# Tuning an antibody against a Roadblock/LAMTOR2 domain

The target was a Roadblock/LAMTOR2 domain-containing protein from Mycobacteriaceae.

Target sequence: MSVSWRETASDDCQADFDALLDECIGIAANNLVRNWGLDPTAIAVDARGGKSVVMAEDSHGLSSREELVNSLRSSASAIRSFAIVSRVSDDSADTLIEIHLEHRDIAIQMVFPYEIPDSATFDLGTPRSAVADHRLFTREYR

Starting antibody Fv, numbered sequentially along each chain: VH: QVQLVQSGAEVKKPGASVKVSCKAFGYTSNKYIMHWVRQAPGQGLEWVGWIYFGSDITNYAQKFQGRVTMTRDTSISTAYMELSRLRSDDTAVYYCARAIRYATGFDIWGQGTMVTVSS VL: DIQMTQSPSSVSASVGDRVTIACRASESFGIALNWYQQRPGKAPQLLIYAADRLESGVPSRFSGSGSGTDFTLTINSLQPEDFATYYCQQSTFSPNTFGGGTKLEIK

Folding the sequences together gives this model.
């Protein structure tokens, strides 16, 4: 049974997640269609709805995602939501993107298969989604 | 060494538009944010907005929303800022400035482009 | 918007002096506090980032400190080339905001 955050989360959380998701997909599409590779990248939303893009230093794999969260941690009290987009692989495919969405109330992990059938097209498949553990908004910061 | 080179000075009348260019040399990555900052004569620095060069996501200061458009052309490593419906209080030097990481500040600045708006 | 207030707005000092410039934020924003030097007619140059990190190529007589809402730039043993205007900036939140500047003049 999928997580129904579109029905149960606050209006502000839903709006943030919709915007963050769209922007993360845009980052993935722009980089992957152009064959630039996709290093972990975060988008943070402040208390006033302003956004920041946080990029990993020259990619080092899993430590890069941890570096992004650490970069945000010093400002955690002023961030209301964020997302991290990464290219990932698992047993089923090498062409996956993972989007971690996080608000104080809920964190969601979404994994999309994708295809690039030509130089102008980025096709997303049906995502797998689940409630995830908070990475930034642990109990201390909620 | 990375360098940002901006287009030349502009003189405009109120109501016109201006488009300033900023070309990057010596940096091949497209994973950076290009900020635009202006400085009116004798005044401090005012942030206009940014464009993420990697995906053209933009974010504008509210006072410029609806009048500013930031674009980029990755094939020539060039960012653009267009400001429309110019007023005399838009007279300023406009800088482009690069940021490559969260919390690292703007490490490389263009030389500035003077935009003068007068009737 | 986060307001950044610098003090003093100007300071007169002699070569060899130690100068401290303050920057106060209207609210906390984390560690993305940056300091810039601007000479007349030139673009700003980054001196300090993340409150206390010295940018490459910047002399060690410059240092930054602070947290929360209160930050300082310190210049030890002023040199003739240090007479310029200095700006603080928060770059965490939109809009990014700069302090009003501190003009450092020769006494």
């Amino acid at each position: 049974m999928s997580v129904s955050w579109r029905e149960t989360a606050s209006d502000d959380c839903q709006a943030d997640f919709d915007a963050l998701l769209d922007e993360c997909i845009g980052i993935a599409a722009n980089n992957l269609v152009r064959n630039w590779g996709l290093d972990p990248t975060a988008i943070a939303v402040d208390a006033r709805g302003g956004k920041s893009v946080v990029m990993a230093e020259d990619s080092h794999g899993l430590s890069s995602r941890e570096e992004l969260v650490n970069s945000l941690r010093s400002s955690a009290s002023a961030i209301r939501s964020f997302a991290i987009v990464s290219r990932v692989s698992d047993d089923s495919a090498d062409t996956l993107i993972e989007i971690h969405l996080e608000h104080r109330d809920i964190a969601i992990q979404m994994v999309f298969p994708y295809e690039i059938p030509d130089s102008a097209t980025f096709d997303l498949g049906t995502p797998r989604s689940a409630v995830a553990d908070h990475r930034l908004f642990t109990r201390e910061y909620r | 060494q990375v360098q940002l080179v901006q287009s030349g000075a502009e003189v405009k009348k109120p109501g016109a538009s201006v488009k300033v260019s900023c070309k990057a040399f010596g940096y091949t990555s497209n994973k950076y944010i290009m900020h635009w900052v202006r400085q009116a004569p004798g005044q401090g620095l005012e942030w206009v907005g940014w464009i993420y060069f990697g995906s053209d996501i933009t974010n504008y200061a509210q006072k410029f929303q609806g009048r500013v458009t930031m674009t980029r052309d990755t094939s020539i490593s060039t960012a653009y800022m267009e400001l429309s419906r110019l007023r005399s209080d838009d007279t300023a030097v406009y800088y482009c400035a690069r940021a490559i990481r969260y919390a690292t500040g703007f490490d490389i600045w263009g030389q500035g482009t003077m935009v003068t708006v007068s009737s | 918007d986060i307001q950044m207030t610098q003090s003093p707005s100007s300071v007169s000092a002699s070569v060899g002096d130690r100068v401290t410039i303050a920057c106060r934020a209207s609210e906390s924003f984390g560690i993305a506090l940056n300091w810039y030097q601007q000479r007349p007619g030139k673009a700003p140059q980054l001196l300090i980032y993340a409150a206390d990190r010295l940018e490459s190529g910047v002399p060690s007589r410059f240092s930054g400190s602070g947290s929360g809402t209160d930050f300082t730039l310190t210049i030890n043993s002023l040199q003739p080339e240090d007479f310029a205007t200095y700006y603080c900036q928060q770059s965490t939140f939109s809009p990014n905001t700069f302090g009003g500047g501190t003009k450092l003049e020769i006494k």

All structures and binding outcomes here were computed, and none was measured.

## 1. Light-chain F93R

With F93R in the light chain, predicted binding went down from the starting design. Phe93, in CDR-L3, had rested against the target's Asp46 and Ala78. Arginine might seem a natural partner for that aspartate, but the mutant had no reliable binding pose, suggesting that the flat ring mattered more than a possible charge pair.

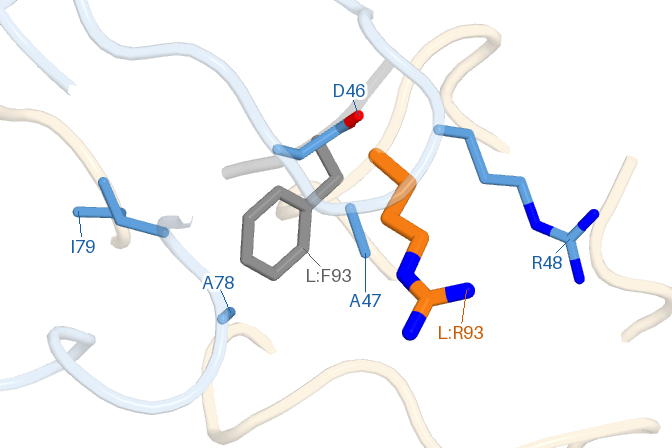
Light-chain F93R near target Asp46, Arg48 and Ala78, with the old side chain gray, the new one orange and target residues blue. Here and below, any dashes link polar atoms that lie close in one sampled model; some don't hold up in repeat predictions, and the text doesn't count them.

## 2. Light-chain G30T

The G30T mutant was predicted to bind more weakly than the start. Gly30, in CDR-L1, had no consistent target contact, yet threonine left the pose uncertain. The contacts did not explain this, though a branched residue may have disturbed the loop's shape.

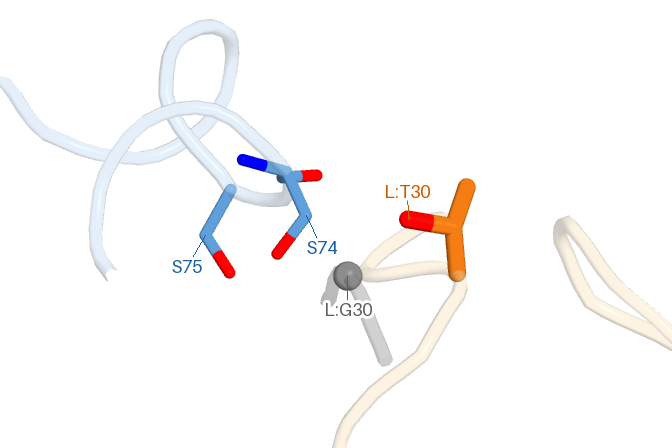
Light-chain G30T, overlaid on the earlier pose, near target Ser74 and Ser75.

## 3. Heavy-chain W50M

W50M was modelled as probably looser than the start. Trp50, in CDR-H2, had lain across Lys51, Ser52 and Val53 of a target strand. With methionine, the antibody could not be placed confidently, perhaps because a thin, flexible side chain could not replace the broad indole ring.

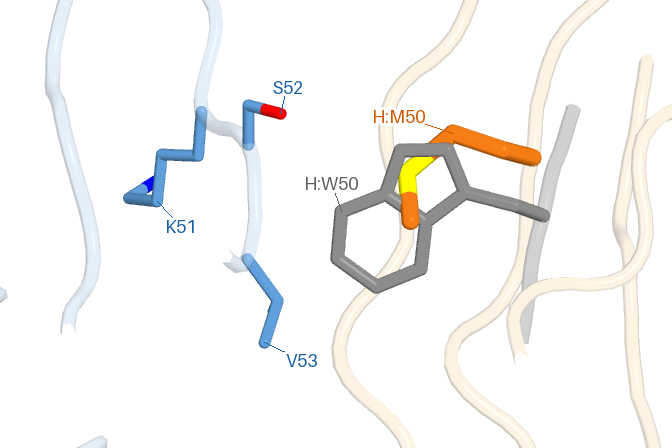
Heavy-chain W50M beside target Lys51, Ser52 and Val53.

## 4. Heavy-chain G54N

By prediction, G54N likely made the antibody a tighter binder than the start. Gly54, in CDR-H2, had hydrogen-bonded to target Asn31 through its backbone, whereas asparagine reached it with its side chain. That amide pairing apparently outweighed a lost hydrogen bond between heavy-chain Arg72 and target Asn30. This mutant became the best design so far.

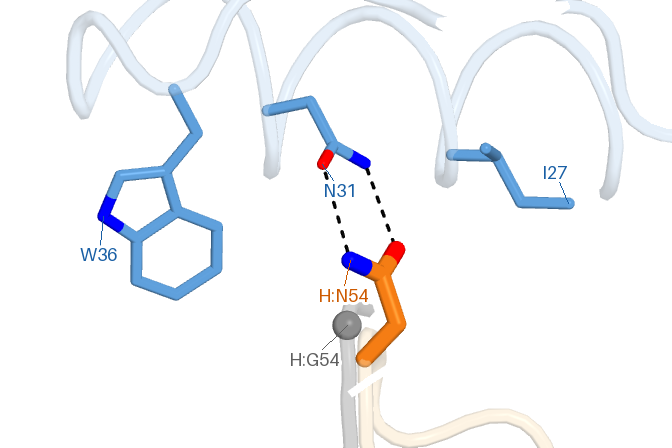
Heavy-chain G54N near target Ile27, Asn31 and Trp36.

## 5. Light-chain S94Y

In silico, S94Y sharply lowered the expected affinity and was dropped. The backbone of Ser94, in CDR-L3, had hydrogen-bonded to target Asp46. Tyrosine gave no dependable pose, possibly because the loop approached the target too closely to fit a ring.

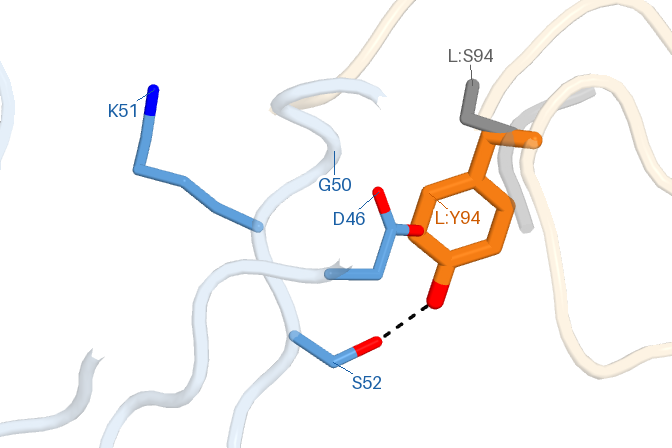
Light-chain S94Y near target Asp46, Gly50 and Lys51.

## 6. Heavy-chain A103L

When A103L was added, predicted binding went up. Ala103, in CDR-H3, had made no lasting contact, while leucine reached Ser75 on a target helix. The longer nonpolar side chain probably filled spare room, and it was carried forward with heavy-chain G54N.

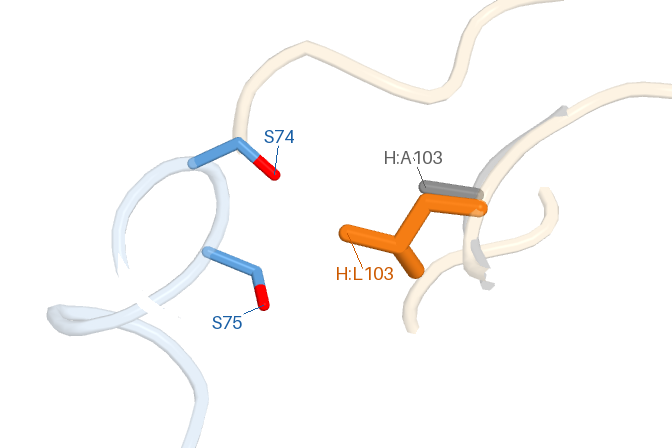
Heavy-chain A103L beside target Ser74 and Ser75.

## 7. Heavy-chain N54S + S55Y + light-chain F93S

The mutant with heavy-chain N54S + S55Y + light-chain F93S was predicted to bind far more weakly than the best design so far, and was discarded. Heavy-chain Ser54 preserved the hydrogen bonds to target Asn30 and Asn31. Its neighbor Tyr55 touched target Gly26, Ile27 and Asn30, where serine had met only Ile27. Hydrogen bonding to target Lys51 shifted from heavy-chain Thr58 to Trp50.

Light-chain Ser93, however, only grazed target Asp46 and Ala78 and no longer met Arg48. Losing that ring was a plausible cause, but the mutations were not tested separately.

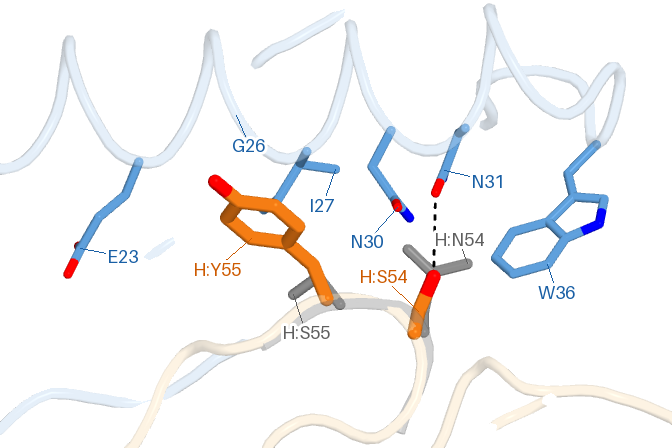
Heavy-chain N54S + S55Y near target Gly26, Ile27, Asn30 and Asn31.

## 8. Heavy-chain I57Y

I57Y came out of the prediction as probably much looser than the best design so far. Ile57, in CDR-H2, had nestled against Glu23 and Ile27 on a target helix. Tyrosine left the pose unresolved, perhaps because it was too long for the space, so isoleucine stayed.

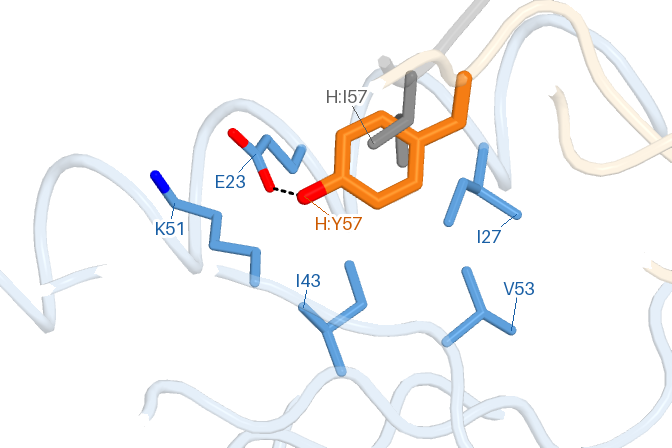
Heavy-chain I57Y near target Glu23, Ile27 and Ile43.

## 9. Light-chain F93Y

F93Y likely tightened predicted binding relative to the best design so far, and it was kept. Light-chain Phe93 by now touched target Asp46, Arg48 and Ala78, and tyrosine touched the same residues. The contacts therefore did not explain the gain, although a hydroxyl may have suited this charged patch.

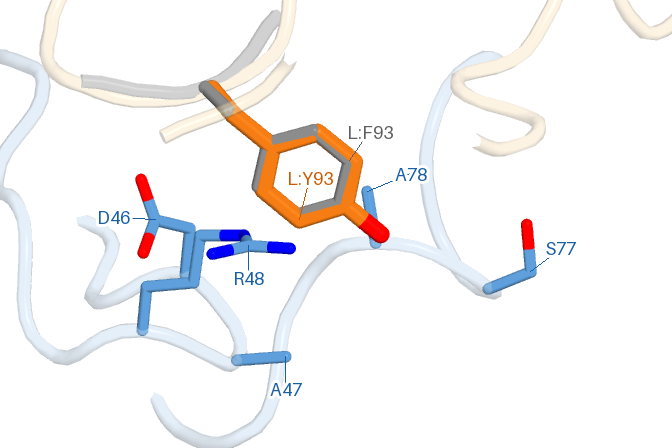
Light-chain F93Y beside target Asp46, Arg48 and Ala78.

## 10. Heavy-chain T58D + R101N + light-chain F29I

In silico, heavy-chain T58D + R101N + light-chain F29I raised the expected affinity. In CDR-H2, Thr58 had only brushed target Lys51, while Asp58 hydrogen-bonded to it through its own backbone. In CDR-H3, Asn101 replaced arginine's salt bridge to target Glu57 with a hydrogen bond, and also leaned on target Met55 and bonded to its backbone. Light-chain position 29 had no regular contact before or after.

Closer pairing along the target strand may have helped, but no single mutation could be credited. All three were carried forward.

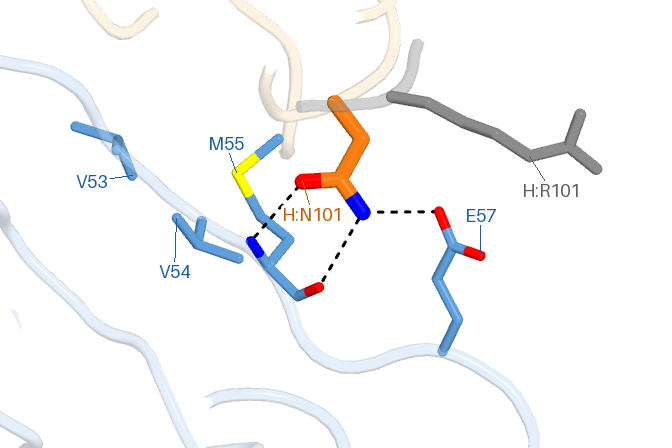
Heavy-chain R101N near target Val53, Met55 and Glu57.

## 11. Light-chain S94H

With S94H, predicted binding went down steeply, so serine stayed. Light-chain His94 retained the backbone hydrogen bond to target Asp46 and pressed against target Gly50. Elsewhere, heavy-chain Asn101 and Tyr102 lost their packing against target Met55 and Leu72, respectively. Heavy-chain Lys31 gained a hydrogen bond to the backbone of target Gly37, and light-chain Ile31 reached target Ser74. As with tyrosine here, the extra bulk may have unseated the antibody.

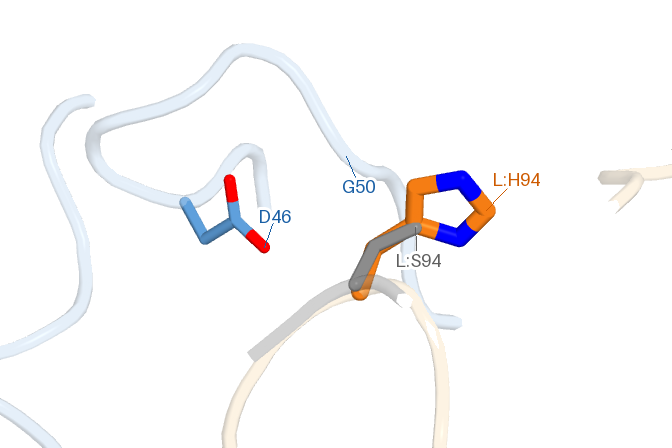
Light-chain S94H beside target Asp46 and Gly50.

## 12. Heavy-chain W50M + N59D + light-chain Y93R

The combination of heavy-chain W50M + N59D + light-chain Y93R was computed to bind far more weakly than the best design so far. It removed the rings covering the target's Lys51–Val53 strand and its Asp46, Arg48 and Ala78 patch. It also put a charge on heavy-chain position 59, which had only skimmed target Gly50 and Lys51.

No trustworthy pose emerged, and the mutant was dropped. The methionine and arginine had each fared poorly alone, while the aspartate's share remained unknown.

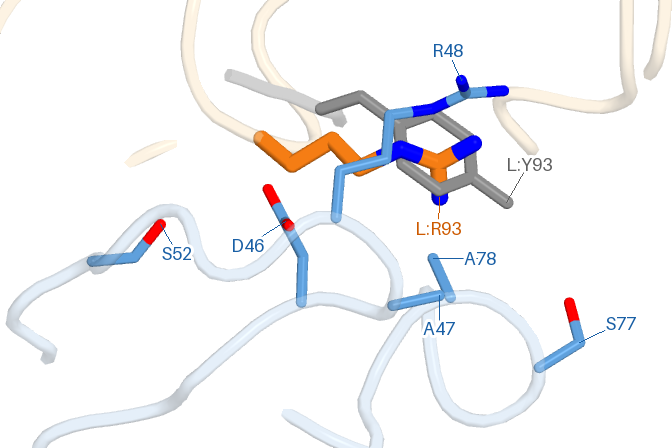
Light-chain Y93R, overlaid on the earlier pose, near target Asp46, Arg48 and Ala78.

## 13. Light-chain Y93F

Y93F was modelled as probably looser than the best design so far. Phenylalanine held on to target Asp46 and Ala78 but lost Arg48. Heavy-chain Asn101 also lost its hydrogen bond to target Glu57, and heavy-chain Tyr102 slipped off target Leu72. Tyrosine stayed, and this reversal supported the idea that its hydroxyl helped seat the antibody.

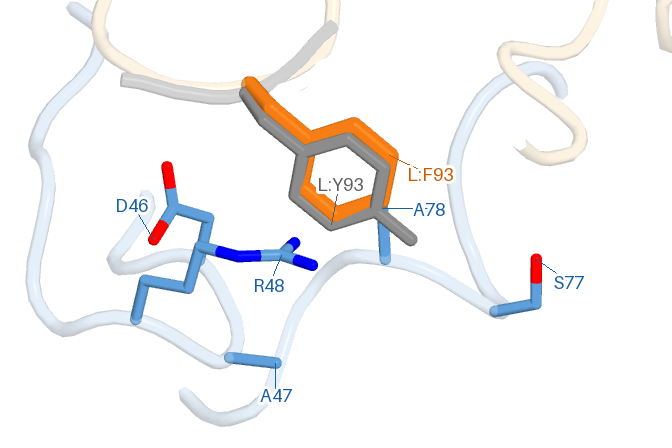
Light-chain Y93F beside target Asp46, Arg48 and Ala78.

## 14. Heavy-chain N54D

N54D likely loosened predicted binding relative to the best design so far, and was not kept. Aspartate preserved the hydrogen bonds to target Asn30 and Asn31. However, heavy-chain Lys31 traded its salt bridge with target Asp39 for a hydrogen bond to target Asn31, while heavy-chain Tyr102 gained a bond to the backbone of target Ser71. The new negative charge may have drawn the lysine from its partner.

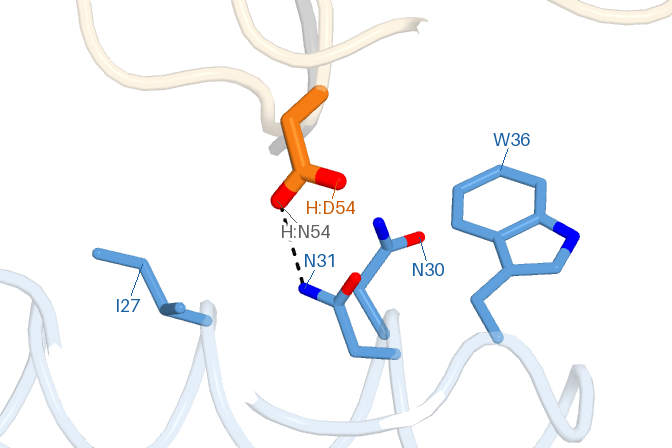
Heavy-chain N54D near target Asn30, Asn31 and Trp36.

## 15. Heavy-chain Y52K + N54D + T104P

In silico, Y52K + N54D + T104P greatly lowered the expected affinity and was rejected. Tyr52, in CDR-H2, had covered target Val53 and Met55, a nonpolar surface unlikely to welcome lysine. Thr104 had no persistent target contact, but proline could have bent CDR-H3. N54D had already been unfavorable alone. With the pose uncertain, the loss could not be divided among them.

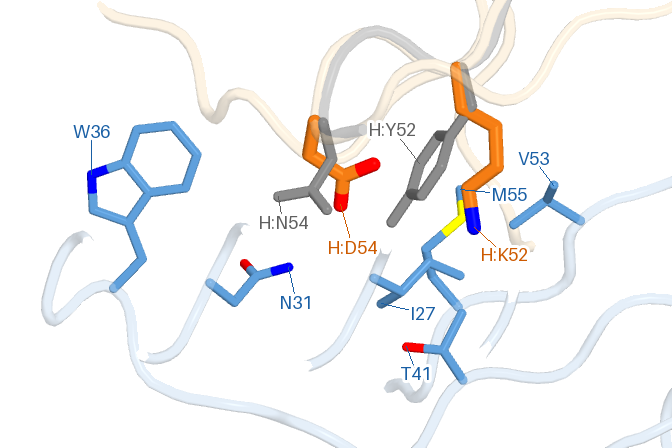
Heavy-chain Y52K + N54D, overlaid on the earlier pose, near target Asn31, Val53 and Met55.

## The final design and what the target wants

The overall best carried heavy-chain G54N + T58D + R101N + A103L and light-chain F29I + F93Y. It was predicted to bind far better than the start, with a confidently modelled interface.

Final sequence: VH: QVQLVQSGAEVKKPGASVKVSCKAFGYTSNKYIMHWVRQAPGQGLEWVGWIYFNSDIDNYAQKFQGRVTMTRDTSISTAYMELSRLRSDDTAVYYCARAINYLTGFDIWGQGTMVTVSS VL: DIQMTQSPSSVSASVGDRVTIACRASESIGIALNWYQQRPGKAPQLLIYAADRLESGVPSRFSGSGSGTDFTLTINSLQPEDFATYYCQQSTYSPNTFGGGTKLEIK

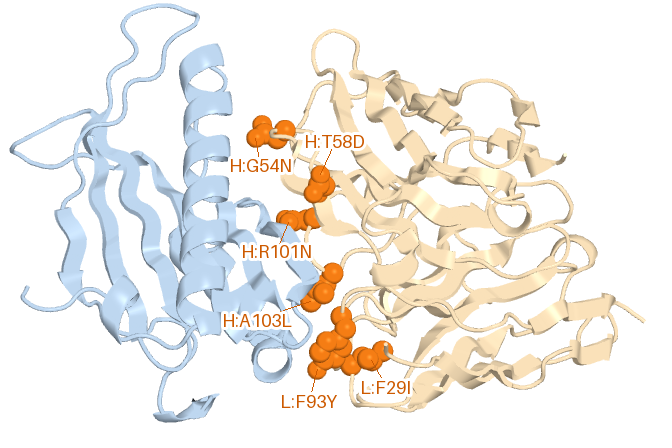
The final complex, with the target pale blue, the antibody pale orange and side chains that differ from the start as orange spheres.

The predictions favored broad coverage of the target's Lys51–Met55 strand. Heavy-chain Ile33, Trp50 and Tyr52 supplied nonpolar and aromatic surface, and heavy-chain Tyr102 bridged to the helix around target Ser75. Heavy-chain Asp58 and Asn101 added hydrogen bonds, though they were tested only within a group.

Around that core, the predictions preferred an aromatic ring, best of all tyrosine, at light-chain 93, and a small serine at light-chain 94. On the heavy chain, they favored a neutral amide at 54, a compact isoleucine at 57, and perhaps an intact salt bridge from Lys31 to target Asp39. Leucine also beat alanine at heavy-chain 103, although its contact with target Ser75 was not evident in the final complex.

The changes to avoid, by prediction, were rings at light-chain 94, arginine at light-chain 93 and threonine at light-chain 30, along with heavy-chain methionine at 50, aspartate at 54 and tyrosine at 57.